The starting design was an antibody Fv that sat over the N-terminal stretch of its target, a bacterial carboxymuconolactone decarboxylase-like domain-containing protein. All structures and binding effects here are model predictions, and experiments might show otherwise.

Target sequence: MDLHDNAVTGDDDLCNALSAVNPAFGDFCVRVAAEAWGKPLIDQKTKALLAVALDVDNQSFHGPGVPFEAHVTMALKQGTTFAELEELLLWTCVYCGFNKAAGAFGRLNELKEKYKDKFPSA

Starting design: VH: EVQLVQSGAEVKKPGESLKISCKGSGYTSRYPWLAWVRQMPGKGLEWMGMIRPALDDLRYSPSFQGQVTISADKSITTAYLQWSSLKASDTAMYYCARFEFKYGSMKAYWGQGTLVTVSS VL: DIVMTQTPLSSPVTLGQPASISCRSSQSLLHNNGNTYLSWLQQRPGQPPRLLIYKVSNRASGVPDRFSGSGAGTDFTLKISRVEAEDVGVYYCMQSVQTPLTFGGGTKVEIK

Modelled complex:
């Protein structure tokens, strides 16, 4: 495993949220996800954007665990901007369909307001 | 506030064993590295090794591999540095450090140091 | 192992004048995650090291803005814009791209 925290091990909010679901689930999920995210060939920002795109297709916008919000904040922590996230959602129209992307835009707009102070440069 | 408190100064003879400790408090991260750094009298800093206990990750400098043992307790609050047989050349200041290698930042916290003197 | 070379070994400076410390690494400190893991430490006389700068140019909490870092790849610089009496000590560059973590040999800053 890399010396440096990856998007999982370096994300205290994510790790805390996973532990709050269930301590054993959180421990297992963090260790396994940390290994997958720690693979070196695809960078952390790209993995986060891929996770967001999968959430669009799965419509995983709410609920406990690892929803769209978690992956969006992981992307922001990797230096992604909201403009880049909007471009990604436009791109998902091609492969996921307009209705799924519209739902994702709705959720992203909520997150832009929620995180404006935490990620002011995003 | 993160604080690292090291065990007190030691005066030892060659051949004796020693275990020094570094106790941390004020946690801000789940997966810190707990490191040991040697500073010989009048010399620079040398990284000896570090442990990330939460992930069972222990790494030694090649210069110190087999010379010392680095460990941590199960609570991951205390790190240890051990010698099975001290040499006069082990006389040095030993610092512990806590490293947090996050994306947007790096944090480093240092203990006050433990002076180890090994002489006949 | 990544070898870190610092110059100068000693930097006597008049109070209020600038100081500049160079650090060169034997290989790039650019990590595959896009970050460059070069740090600067300060060690005042009789004290433990203190983190000044991380990731080339970011000041650690509580570090005055007279300290600045720059560089890329293998060449890095720490600058103190106006040296104060409290800045006396030894400064080390450190890489944390990979283990073993390695330090420069140190640069002693002193008031002449």

Numbering runs sequentially along each chain, and antibody residues are marked heavy or light. Heavy W33, M50 and F101 gathered around target L3, while heavy F101 and light Y37 lay against target H4. Heavy R52 and K102 formed salt bridges with target D5 and D12, respectively, and heavy R30 reached the target helix at C15, N16 and S19.

## Step 1: heavy 103, light 97

Heavy Y103F with light V97L was predicted to be neutral. The tyrosine had rested on target Q78, and the valine had grazed target L3 and H4. The variant could not be placed reliably, and the starting design remained the incumbent.

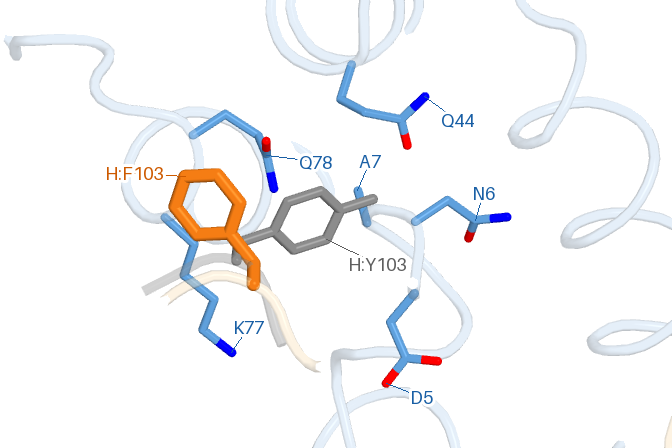
Heavy Y103F near target K77 and Q78, with the old side chain gray, the new one orange and target residues blue. Each close-up shows one of several predicted models, with close polar atoms joined by dashes; some don't hold up in repeat predictions, and the text doesn't count them.

## Step 2: heavy 33 and 59

Swapping in heavy W33V and R59F was predicted to diminish binding. The tryptophan had covered target L3 and hydrogen-bonded to its backbone, and the arginine had bonded to the backbone of target M1. No dependable pose emerged, but neither replacement side chain can donate such a bond, a plausible cost.

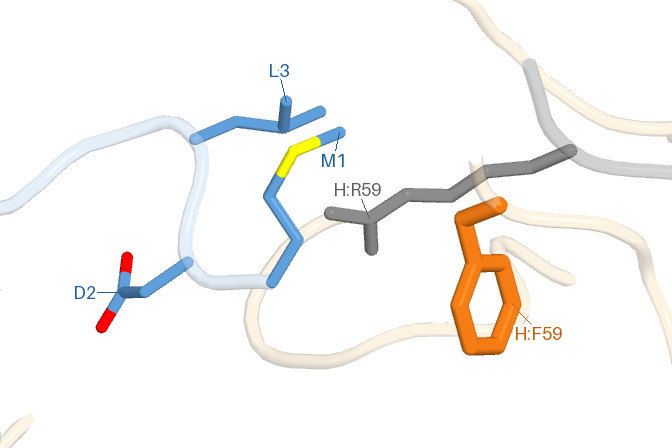
Heavy R59F beside target M1, D2 and L3.

## Step 3: heavy 104, light 96

Heavy G104S and light S96A left predicted binding about the same. Heavy 104 found no lasting partner either way. Light 96 held target H4 through its backbone, which alanine did as well as serine.

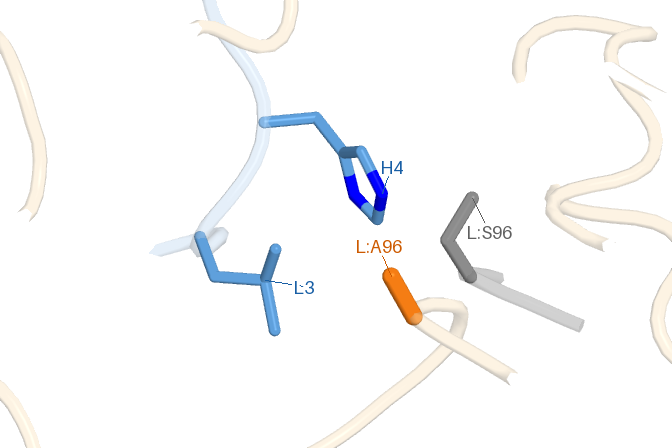
Light S96A with target L3 and H4.

## Step 4: heavy 28 and 103

Pairing heavy T28K with Y103L made little predicted difference. The threonine had only brushed target D12, and the lysine found no steady partner despite its complementary charge. The leucine leaned on target N6 instead of Q78.

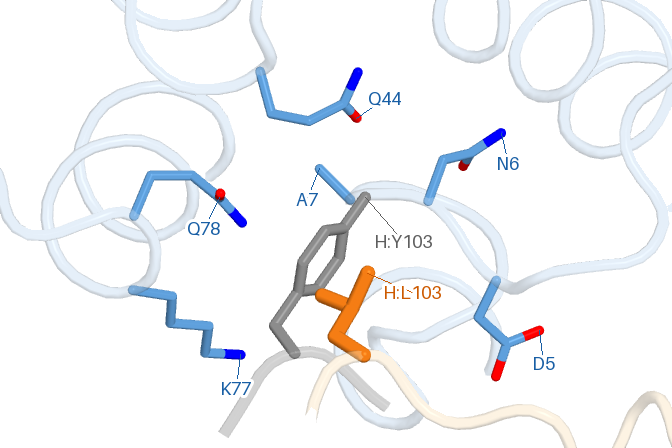
Heavy Y103L near target N6 and Q78.

## Step 5: heavy 103, light 37 and 96

Heavy Y103L with light Y37N and S96R gave a predicted loss. Both original light residues had engaged target H4, and the new arrangement was uncertain. Since the leucine was tolerated in step 4, removing a ring or adding a bulky cation beside that histidine seems the likelier cause.

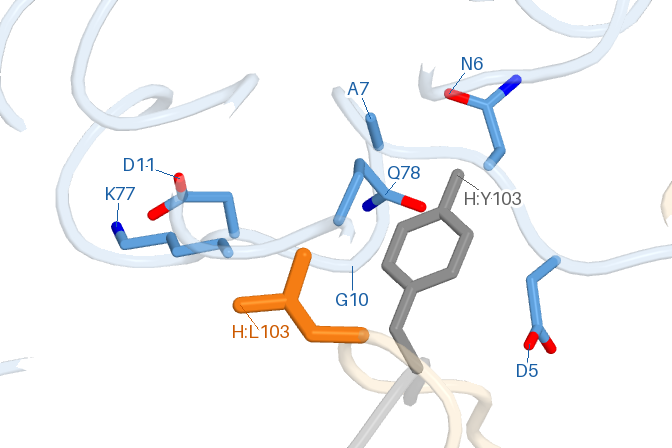
Heavy Y103L among target N6, D11, K77 and Q78.

## Step 6: heavy 32, 102 and 104

Together, heavy P32A, K102S and G104S were predicted to be neutral. Heavy 32 and 104 made no steady contact, and removing the lysine broke its salt bridge with target D12. Heavy R30 and Y31 gave up target C15, S19 and T9 but gained polar bonds to target D27, perhaps balancing the losses.

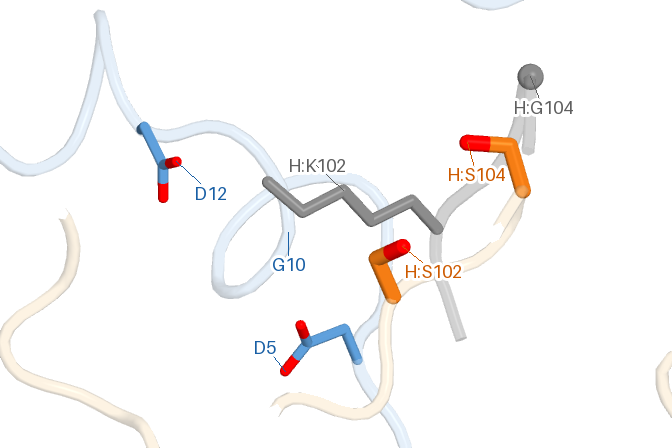
Heavy K102S and G104S with target D5, G10 and D12.

## Step 7: light 32 and 96

With light N32Y and S96A, predicted binding held level. The tyrosine hydrogen-bonded to target D2 and lay against P40, which the asparagine had only skimmed, while the alanine kept the backbone bond to target H4. Why the added contacts brought no gain is unclear, and the starting design was still the incumbent.

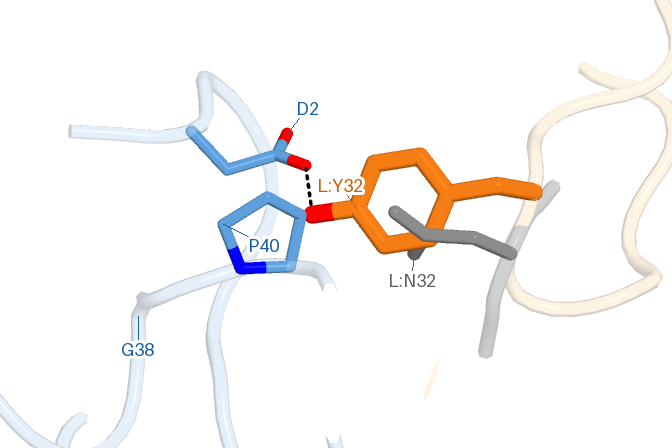
Light N32Y beside target D2, G38 and P40.

## Step 8: heavy 103, light 32 and 97

Heavy Y103F with light N32R and V97L was predicted to boost binding and became the incumbent. The pose shifted: heavy 103 left target Q78 for K77 and F119, whose aliphatic stem and ring suit a phenylalanine. Light L97 formed a main-chain hydrogen bond with target L3, and heavy R52 and L55 picked up target T9, while heavy R30 released target C15 and S19.

Only light N32R separated this variant from step 1, so it apparently mattered in this combination. Its glancing contacts with target D5 and Q78 do not explain how.

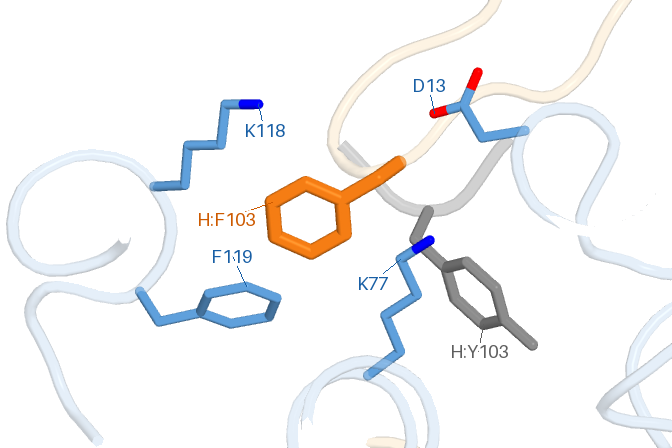
Heavy Y103F near target K77 and F119, with the old binder laid onto the new pose.

## Step 9: heavy 55 and 103, light 33

The variant carrying heavy L55Q, heavy F103L and light N33F was expected to be a much weaker binder. Heavy L55 had rested on target T9 and heavy F103 on target K77 and F119, while light N33 had skirted target H4, K77 and Q78. Lost packing or crowding by the new ring could be responsible, but no trustworthy pose was available to judge by.

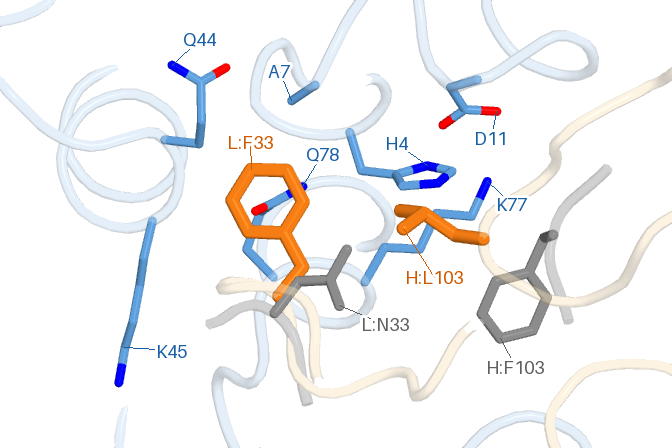
Heavy F103L and light N33F near target H4, K77 and Q78, with the variant laid onto the earlier design's pose.

## Step 10: heavy 102, light 96

The modelled interface improved with heavy K102S and light S96D, and both were carried forward. In the shifted pose the lysine had no salt bridge and merely grazed target D13; the smaller serine lay lightly along target G10 to D13. Light 96 kept its backbone bond to target H4. Heavy S29 and Y31 gained target N16, and light T99 bonded to the backbone of target M1, suggesting better seating overall.

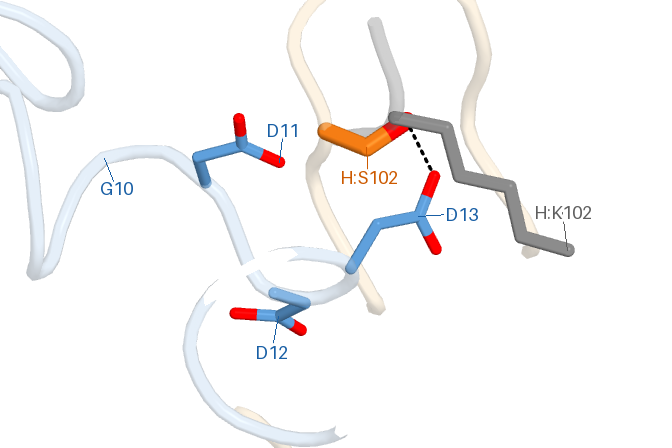
Heavy K102S along target G10, D11, D12 and D13.

## Step 11: heavy 103, light 96

The reversions heavy F103Y and light D96S were predicted to be neutral and were not kept. Either ring lay against target K77 and F119, and the backbone bond to target H4 persisted. This points to heavy S102 as the more useful swap of step 10.

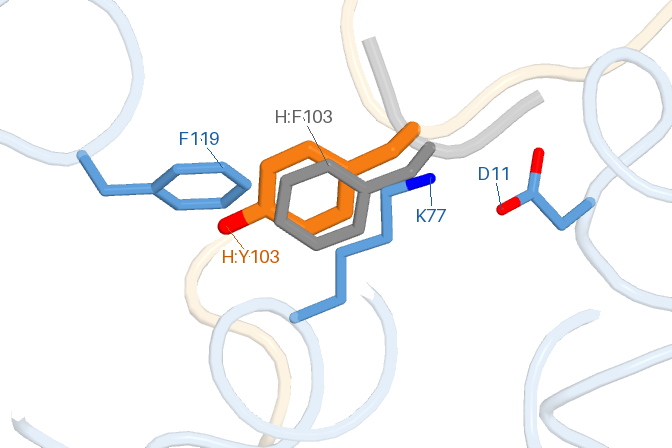
Heavy F103Y with target D11, K77 and F119.

## Step 12: heavy 54, 59 and 101

Heavy A54Y, R59F and F101L were jointly predicted to be deleterious. The tyrosine added a hydrogen bond to target D27, and heavy 59 still touched target M1. The leucine kept its backbone bonds to target D12 but lacked the ring's packing against target L3 and H4, and heavy W33 also came off that L3. Loosening this hydrophobic cluster probably outweighed the new bond.

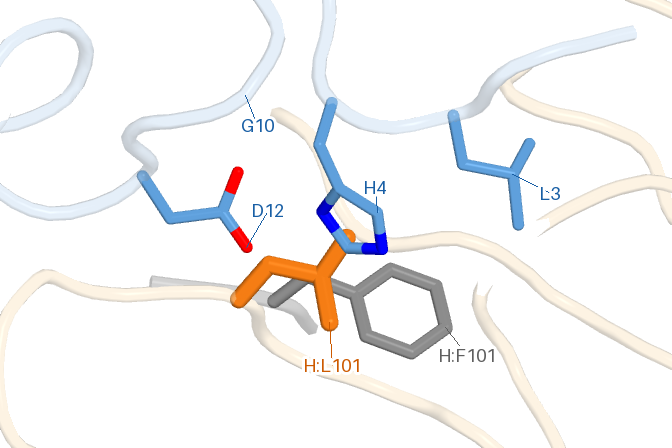
Heavy F101L near target L3, H4 and D12.

## Step 13: heavy 104, light 31

Heavy G104S with light H31N brought a predicted gain and a new incumbent. The serine just reached target K118. The asparagine retained the histidine's hydrogen bond to target D2 but dropped its contacts with target H4 and D5, and heavy F101 lost a backbone bond to target D12. These contacts do not account for the improvement.

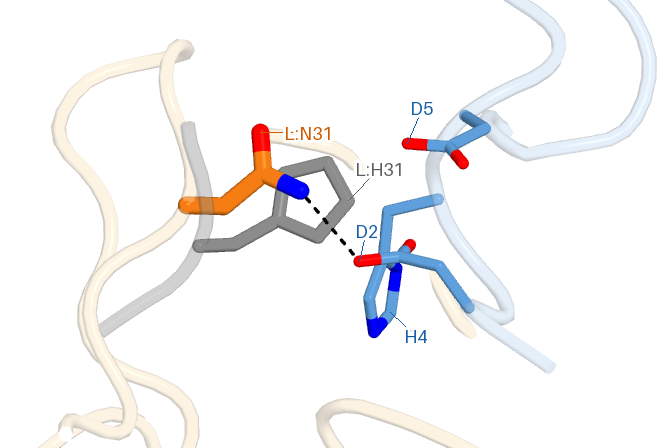
Light H31N beside target D2, H4 and D5.

## Step 14: heavy 30 and 101

With heavy R30N and F101K, the modelled interface deteriorated. The asparagine kept the backbone bond to target N16 but could not replace the salt bridge to target D27. The lysine lost the ring's contacts with target L3 and H4, and heavy W33 again left L3. The parallel with step 12 suggests that heavy 101 needs a ring, though neither step isolated it.

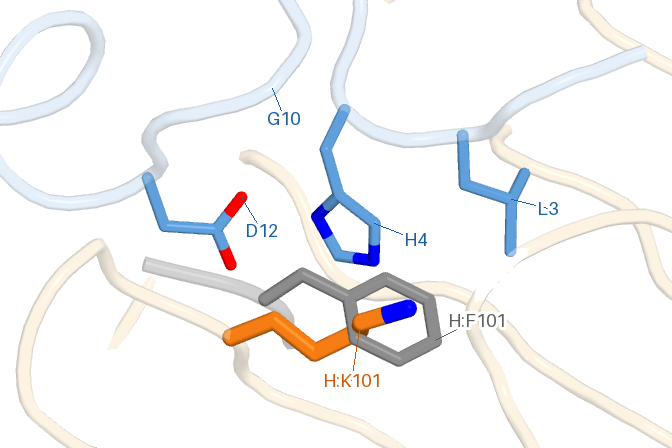
Heavy F101K near target L3, H4 and D12.

## Step 15: heavy 102, light 32 and 97

Reverting with heavy S102K, light R32N and light L97V produced a large predicted loss. By now the serine hydrogen-bonded to target D13, the leucine's backbone paired with target L3, and the arginine brushed target Q78. The variant had no well-defined placement; undoing these swaps together may have removed support for the shifted pose.

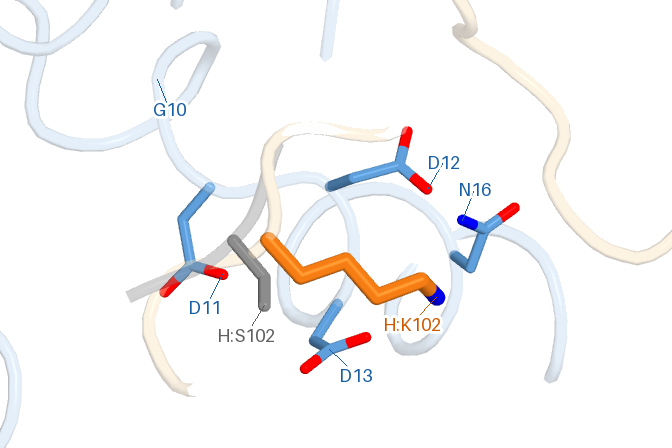
Heavy S102K near target D11, D12 and D13, with the variant laid onto the earlier design's pose.

## Step 16: heavy 28 and 100

Heavy T28E and E100I were predicted to be beneficial and entered the incumbent. Heavy 28 went from a faint touch on target N16 to no steady contact. Heavy E100 had held a negative charge close to target D12, whereas isoleucine packed against that aspartate, presumably relieving the repulsion.

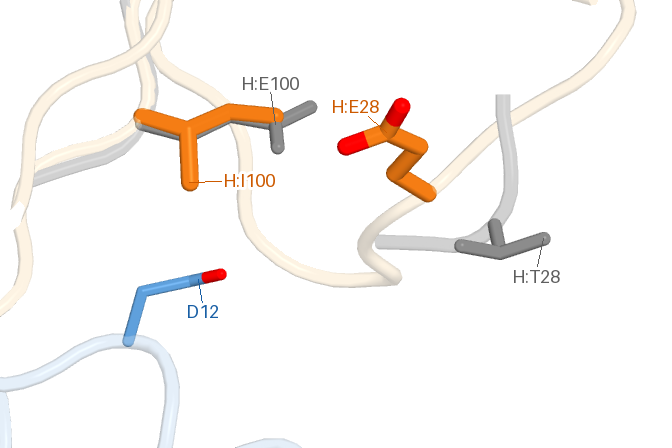
Heavy E100I and T28E with target D12.

## Step 17: heavy 28 and 103

Heavy E28T with F103Y left predicted binding essentially unchanged, so the incumbent stood. Heavy 28 remained disengaged, while the tyrosine kept the backbone bond to target D11 and the packing against target K77, adding F119. Heavy I100 therefore probably supplied the previous gain.

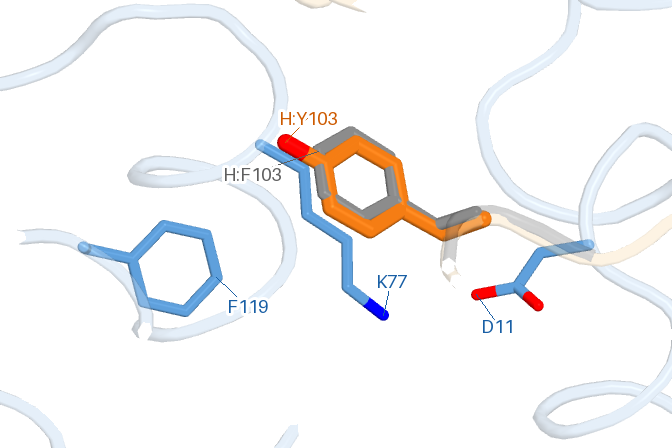
Heavy F103Y beside target D11, K77 and F119.

## The final design and what the target favors

The best design came from step 16 and was expected to be a much stronger binder than the start, although its modelled interface was only moderately certain. It carried heavy T28E, E100I, K102S, Y103F and G104S, with light H31N, N32R, S96D and V97L.

Final design: VH: EVQLVQSGAEVKKPGESLKISCKGSGYESRYPWLAWVRQMPGKGLEWMGMIRPALDDLRYSPSFQGQVTISADKSITTAYLQWSSLKASDTAMYYCARFIFSFSSMKAYWGQGTLVTVSS VL: DIVMTQTPLSSPVTLGQPASISCRSSQSLLNRNGNTYLSWLQQRPGQPPRLLIYKVSNRASGVPDRFSGSGAGTDFTLKISRVEAEDVGVYYCMQDLQTPLTFGGGTKVEIK

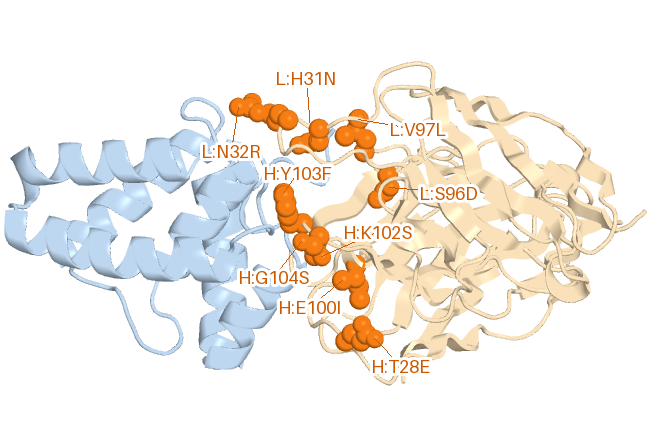
The whole final complex, with the target pale blue, the binder pale orange and side chains that differ from the start as orange spheres.

The predictions favor an aromatic, hydrophobic cradle for target L3 and H4, built from heavy W33, M50 and F101 and light Y37. Light 96, 97 and 99 secure the target's N-terminus through backbone bonds, and light N31 offers target D2 a polar partner. Light R32 appears worth keeping despite its sparse contacts.

Along the acidic target stretch D11 to D13, they favor uncharged side chains, isoleucine at heavy 100 and a small serine at heavy 102, with heavy R52 supplying the salt bridge. Heavy R30 and Y31 provide charge and hydrogen bonds around target N16 and D27, heavy L55 adds nonpolar packing, and either phenylalanine or tyrosine at heavy 103 suits target K77. Heavy 28 is permissive.

They argue against stripping rings from the cradle, placing an acid beside target D12, or undoing heavy S102, light R32 and light L97 together.